Interviewer: The target is the terminase small subunit: MAWIRTKENKLYKDAEGNKVDTKDWQNAPVELWNTTTFMEYVAHLNQQKYGRVPINASLQTLRAIMKKDIERFGAEALKIFLEMAVADYRGNARYPTLSYSQARLLYMERFMSVAIEKAQQKAVDEATPQTEYTLEEVVDLF

The starting antibody Fv, numbered sequentially along each chain, is: VH: EVQLVESGGGLVQPGKSLKLSCEASGFTFGLFGMHWVRQAPGRGLESVAYISAILDETKYADAVKGRFTVSRDNAKNLLFLQMNILKSEDTAMYYCARDVFGLDYWGQGTMVTVSS VL: DIQMTQSPSSLPASLGDRVTINCQASQDISKNLNWYQQKPGKAPKLLIYYASRLADGVPSRFSGSGSGRDSSFTISSLESEDIGSYYCQQDNSLPFTFGPGTKLEIK

Computed backbone of the complex, before any changes:
């Protein structure tokens, strides 16, 4: 059974009928990721690299921009874009983390087209069952 | 626990080649730029090579350009340094180091001795 | 490449002394300057990044300052465990370059 999203509840069900929490980026299928899932994932990437999470000044504005980006580019491409941005960003004392807004500002022009290409290639690879991809393996495809 | 472990050092004759490895564990290797830094016996630290986390962008110290090649395998958590046309002045302890706010974690080093 | 210098090259000091090591870059590096400690026989350890920020777990007796071309590193009260060599490093431009080092010794 395909994933099901409800109007009032952003929970989805897997093929066995188990609930999937779209806030849980580890278990939610990427095609079902919403703005909350992406915010959790951005926090995860920042914690992994910089040891801290970004502070977001305006959640309403951030969510609106991110929702448009998910619709425009697709969730898989946006995920790959954020991974590329965090991997490239060294951080500094003034900007010790990479927020979603900073990632867009610094990397959208350079990385989004590459991320789209990699998302398309990943979809082809998964349709032809070959290998599972990890974060490091996605980075290696560059 | 972050760990970096270098290997592949040894005694080698001038003009020959040697390949160093650095194995990373305890962190997501593919998110970090990596450096090779060397230290000749009794001397200071010298940058050798840099490789970015993605897109394999590299930079080399002038003393090793054209002779050394840095590479990485993010799936295997490995960093490499291919050293060609070795000279006596390449004799040093070679360290790998992780790049974020400075070089925050270093391996223990592997010794390369270039001598006839 | 950006060239880095350090002074002094060797620094004898007594326990409890205030110790200062200076570092100069061949061009403006803003605050993109790190300090490392290397104890004999050991790998270097990051102490300070961005001229003045303490790395995690580094005691507060260590401090740094500076911007532009000139930076300094201070140990407010020298302890026996602080013996070793100290290196500055610019991370403004690749390749990152180190100063020649300062050997800190007990008198």
């Amino acid at each position: 059974m395909a994933w099901i999203r409800t109007k009032e509840n952003k929970l989805y069900k897997d093929a066995e009928g188990n609930k999937v929490d779209t806030k849980d980026w580890q278990n939610a299928p990427v095609e079902l990721w919403n703005t909350t899932t992406f915010m959790e994932y951005v926090a995860h990437l920042n914690q992994q690299k910089y040891g801290r999470v970004p502070i977001n000044a305006s959640l309403q504005t951030l969510r609106a921009i991110m929702k448009k980006d998910i619709e425009r580019f697709g969730a898989e491409a946006l995920k790959i874009f954020l991974e590329m941005a965090v991997a490239d960003y060294r951080g500094n004392a003034r900007y010790p983390t990479l927020s979603y807004s900073q990632a867009r500002l610094l990397y959208m022009e350079r990385f989004m087209s590459v991320a789209i290409e990699k998302a398309q290639q990943k979809a082809v690879d998964e349709a032809t069952p070959q290998t599972e991809y990890t974060l490091e393996e996605v980075v290696d495809l560059f | 626990e972050v760990q970096l472990v270098e290997s592949g050092g040894g005694l080698v004759q001038p003009g020959k080649s040697l390949k160093l490895s650095c194995e990373a564990s305890g962190f997501t290797f593919g998110l970090f730029g990596m450096h090779w830094v060397r230290q000749a016996p009794g001397r200071g630290l010298e940058s050798v090579a840099y490789i970015s986390a993605i897109l394999d962008e590299t930079k080399y110290a002038d003393a090793v350009k054209g002779r050394f090649t840095v590479s990485r395998d993010n799936a295997k958590n490995l960093l490499f340094l291919q050293m060609n046309i070795l000279k006596s002045e390449d004799t040093a302890m070679y360290y790998c180091a992780r790049d974020v706010f400075g070089l925050d974690y270093w391996g223990q080093g592997t010794m390369v001795t270039v001598s006839s | 490449d950006i060239q880095m210098t350090q002074s002094p090259s060797s620094l004898p000091a007594s326990l409890g002394d205030r110790v200062t090591i200076n570092c100069q870059a061949s061009q403006d590096i803003s605050k993109n300057l790190n300090w490392y400690q290397q104890k004999p026989g050991k790998a270097p350890k990051l102490l300070i990044y961005y001229a003045s920020r303490l790395a995690d777990g580094v005691p507060s007796r260590f401090s740094g300052s500076g911007s532009g071309r000139d930076s300094s590193f201070t140990i407010s009260s020298l302890e026996s465990e602080d013996i070793g060599s100290y290196y500055c490093q610019q991370d403004n431009s690749l390749p990152f370059t180190f100063g020649p080092g300062t050997k800190l010794e007990i008198k």

Designer: All structures and binding effects here are computed, not measured.

Interviewer: What happens with VH L55→V and VH V100→F?

Designer: The pair is strongly disfavored by the calculation. In the starting design, VH L55 rests against target F111, and VH V100 against target K49 and Y50. The variant has no reliable modelled placement, so crowding by the larger phenylalanine is only a guess.

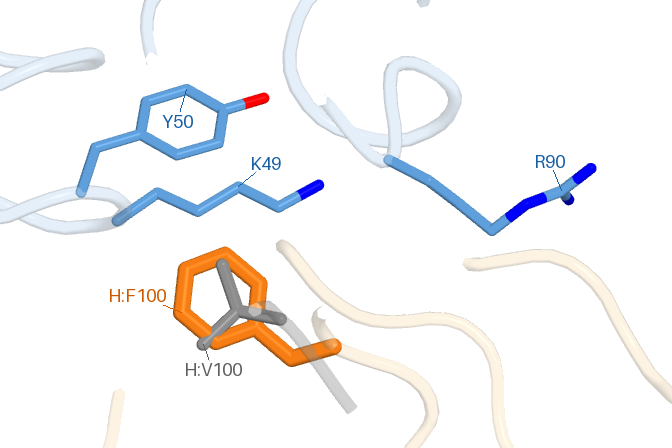
VH V100→F beside target K49, Y50 and R90, with the old side chain gray, the new one orange and target residues blue. In every panel, a dashed line is a polar contact in that particular model; some don't hold up in repeat predictions, and the text doesn't count them.

Interviewer: And VH D56→N with VL R53→N?

Designer: This is a better predicted binder, and it becomes the baseline. VH 56 makes no lasting contact either way. The shorter VL N53 only grazes target A93, while VL Y49 now meets that alanine and VL D91 settles against target R90. Removing the arginine may let neighbors approach, but neither substitution is isolated.

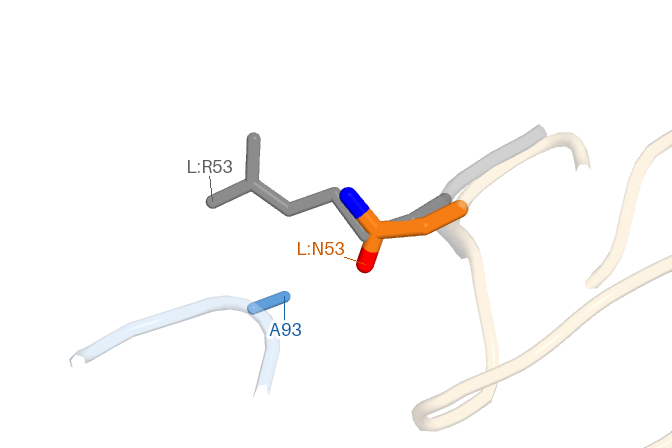
VL R53→N near target A93.

Interviewer: How about VH I54→L with VL S52→D?

Designer: Predicted affinity is much lower. The leucine still touches target M84 and A87, and VL 52 stays off the interface. VL D91 loses its packing against target R90, but the contacts hardly explain so large a drop.

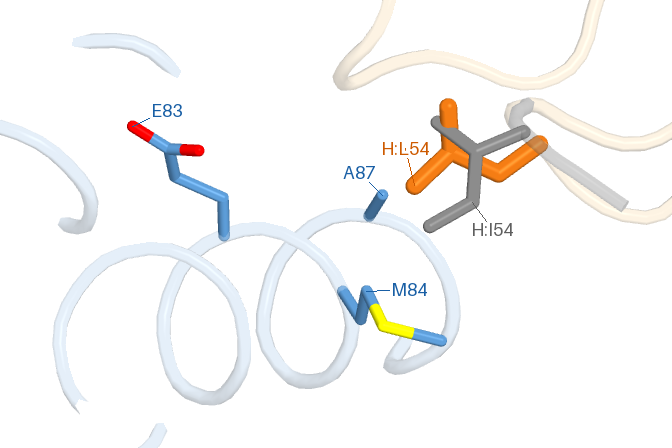
VH I54→L with target E83, M84 and A87.

Interviewer: What about VH L31→Y and VL D91→E?

Designer: By the model, that variant is far less likely to bind. VH L31 lies against target K49, V86 and A87, with a backbone hydrogen bond to the lysine, while VL D91 forms a salt bridge with target R90. Both replacements are longer and may not fit, though no dependable structure emerges.

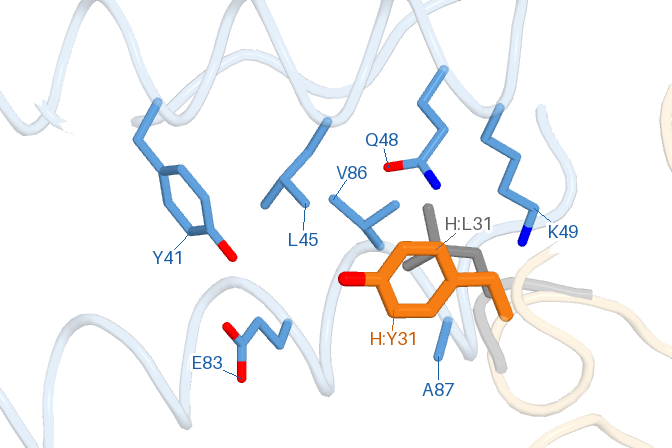
VH L31→Y amid target L45, K49, V86 and A87.

Interviewer: Take VH L55→Y with VL Y50→L.

Designer: The calculation heavily disfavors it. The original leucine contacts target F111, and the original tyrosine covers target A93. The variant's placement is uncertain, so I can't say which exchange of ring and aliphatic chain matters.

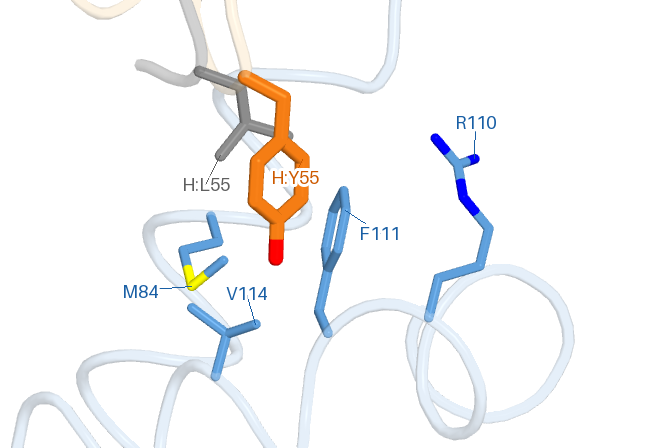
VH L55→Y near target M84, R110, F111 and V114.

Interviewer: What do VH A53→G and VH V100→G do?

Designer: Predicted affinity is higher, so both join the baseline. VH 53 largely withdraws from target A87, and VH 100 leaves target K49 and Y50, just brushing R90. VH I54 gains contact with target E83, while VL D91 loses packing against target R90 but keeps the salt bridge. Glycine may give the loops room to settle, although the credit belongs to the pair.

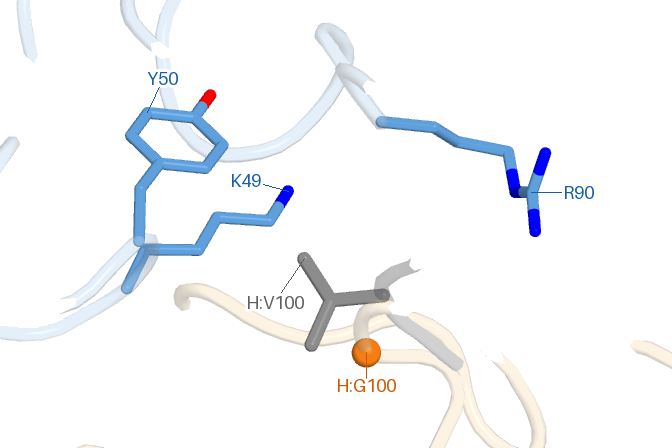
VH V100→G with target K49, Y50 and R90.

Interviewer: And VL N53→R with VL D91→S?

Designer: That is a much poorer predicted binder. The arginine regains contact with target A93, but serine loses both the salt bridge and the backbone hydrogen bond to target R90. VL Y50 also parts from target R94. I suspect the missing negative charge.

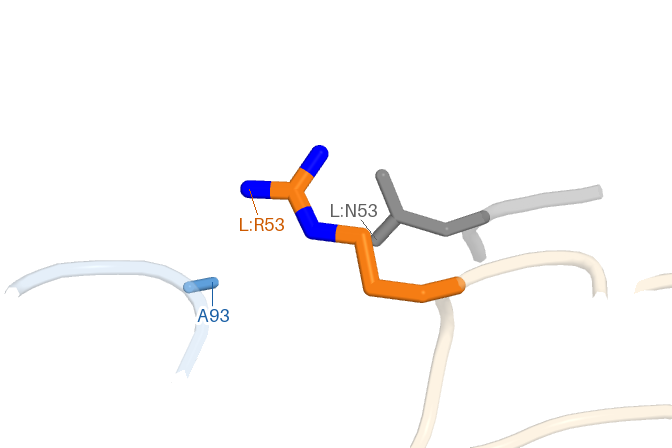
VL N53→R beside target A93.

Interviewer: How does VH F32→Y fare with VH I54→L?

Designer: It is computed to be very unfavorable, with no trustworthy bound arrangement. In the baseline, VH F32 leans on target K49, and VH I54 on target E83, M84 and A87. Both variants containing this leucine fare badly, hinting that isoleucine's branching matters, but each carries another substitution.

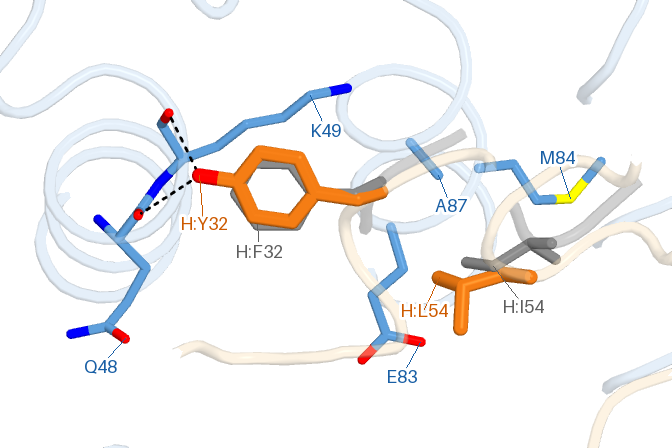
VH I54→L and VH F32→Y near target Q48, K49, E83, M84 and A87.

Interviewer: What of VL N32→T and VL F96→Q?

Designer: Predicted affinity is lower. VL 32 gives up a faint contact with target N92, and glutamine scarcely reaches target R90, where the ring sat. VL L94 picks up contact with that arginine, but VH D99 stops packing against it. An aromatic face probably supports arginine better than a flexible amide does.

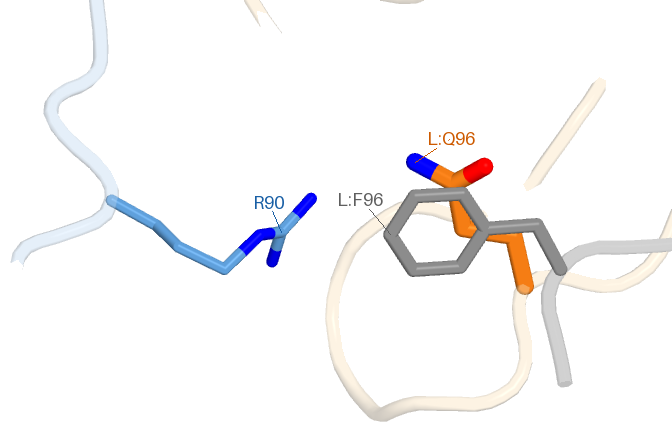
VL F96→Q next to target R90.

Interviewer: Consider VH M34→A with VL D91→S.

Designer: The model makes binding much less likely. VH 34 has no stable target contact before or after, while serine again forfeits the bonds to target R90. That strengthens the case for aspartate, though shrinking the methionine could also disturb the antibody's core.

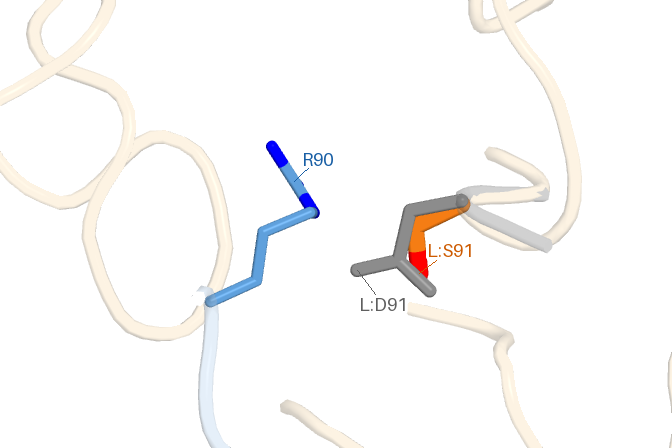
VL D91→S beside target R90.

Interviewer: And VH F101→Y with VL Y49→A?

Designer: They are sharply disfavored by the calculation. VH F101 nestles among target Y50, G91, N92 and P96, and the framework residue VL Y49 touches target A93. The added hydroxyl may lack room, or alanine may leave a gap; there is no reliable complex to settle it.

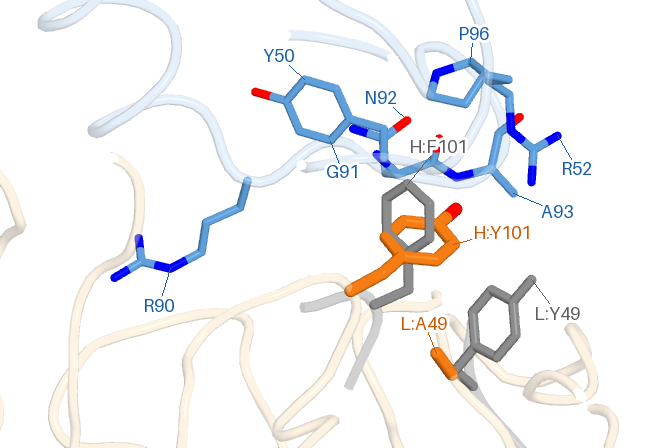
VH F101→Y and VL Y49→A with target Y50, G91, N92, A93 and P96.

Interviewer: What comes of VH T28→N and VL Y50→F?

Designer: A poorer predicted binder. Asparagine preserves threonine's hydrogen bond to target Q48. Phenylalanine keeps contact with target N92 and A93 but loses R94, suggesting that the tyrosine hydroxyl usefully extends along this loop.

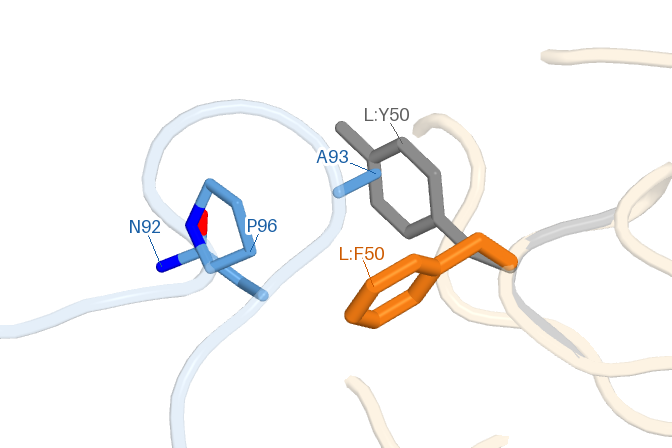
VL Y50→F near target N92, A93 and P96, with the old binder overlaid on the new pose.

Interviewer: How about VH L55→I with VL N53→Y?

Designer: Predicted affinity is essentially unchanged, and the baseline stays. Isoleucine keeps target F111 while trading M84 for D88, and tyrosine makes fuller contact with target A93. Added contact need not bring a gain.

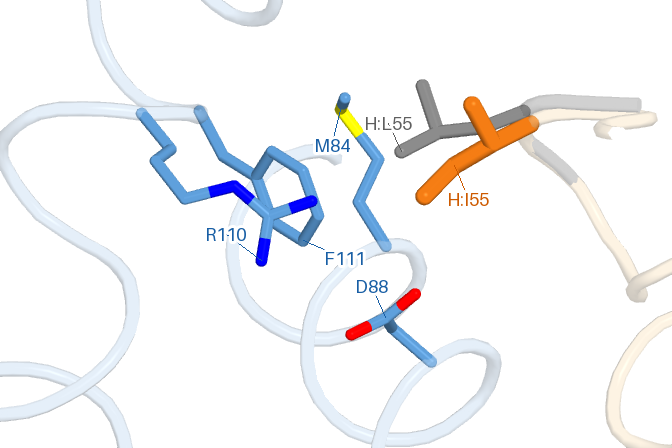
VH L55→I among target M84, D88, R110 and F111.

Interviewer: And VH L55→N with VH E57→D?

Designer: That combination is computed to be highly unfavorable. Asparagine keeps target F111 but loses M84, and aspartate still puts a negative charge near target D88. VH I54 also loses target M84, and VH L31 loses target V86. A polar side chain may loosen this hydrophobic patch.

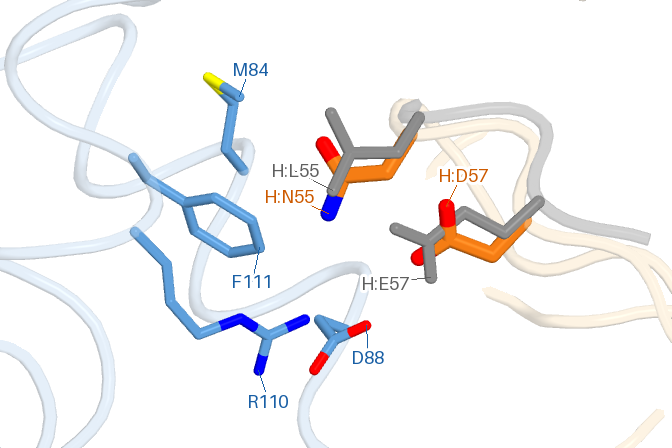
VH L55→N and VH E57→D near target M84, D88, R110 and F111.

Interviewer: What about VH F101→N with VL F96→K?

Designer: Binding is far less likely, by the model. Asparagine replaces the ring's broad packing with a hydrogen bond to the backbone of target Y50, and lysine brings a positive charge beside target R90, probably repelling it. The binder shifts, and packing is lost between VH D99 and target R90, and between VL Y50 and target R94.

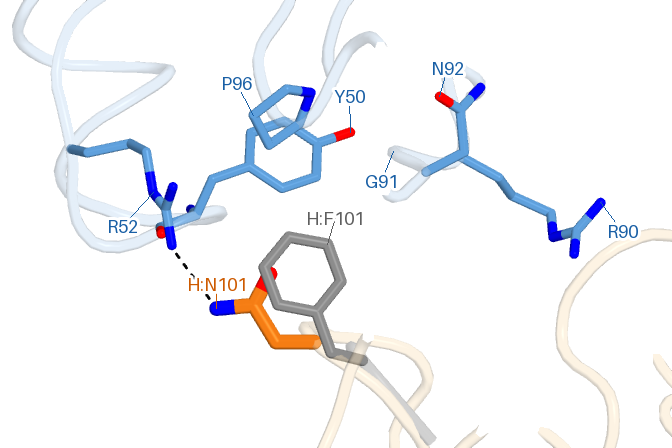
VH F101→N with target Y50, R90, G91, N92 and P96.

Interviewer: Which design comes out best overall?

Designer: The one carrying VH A53→G, D56→N and V100→G, plus VL R53→N. It is a far better predicted binder than the start, with a confidently modelled interface: VH: EVQLVESGGGLVQPGKSLKLSCEASGFTFGLFGMHWVRQAPGRGLESVAYISGILNETKYADAVKGRFTVSRDNAKNLLFLQMNILKSEDTAMYYCARDGFGLDYWGQGTMVTVSS VL: DIQMTQSPSSLPASLGDRVTINCQASQDISKNLNWYQQKPGKAPKLLIYYASNLADGVPSRFSGSGSGRDSSFTISSLESEDIGSYYCQQDNSLPFTFGPGTKLEIK

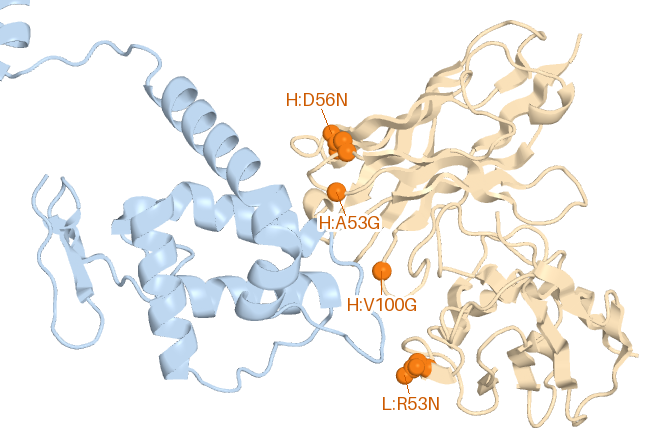
The final complex, with the target pale blue, the binder pale orange and side chains that differ from the start as orange spheres.

Interviewer: So what does this target want from a binder?

Designer: The predictions favor surrounding target R90 with aspartates at VH 99 and VL 91 and a ring at VL 96. Along the adjoining loop, they favor phenylalanine at VH 101 and tyrosines at VL 49 and 50. Against the helices, they favor hydrophobic VH L31, F32, I54 and L55, with isoleucine apparently tolerated at VH 55, and a hydrogen bond from VH 28 to target Q48. Glycines at VH 53 and 100 are favored together.

They argue against removing the acid at VL 91, placing positive charge beside target R90, adding bulk at VH 31 or 100, and putting small polar residues at VH 55 or 101. Because the substitutions come in pairs, each single-position preference remains an inference.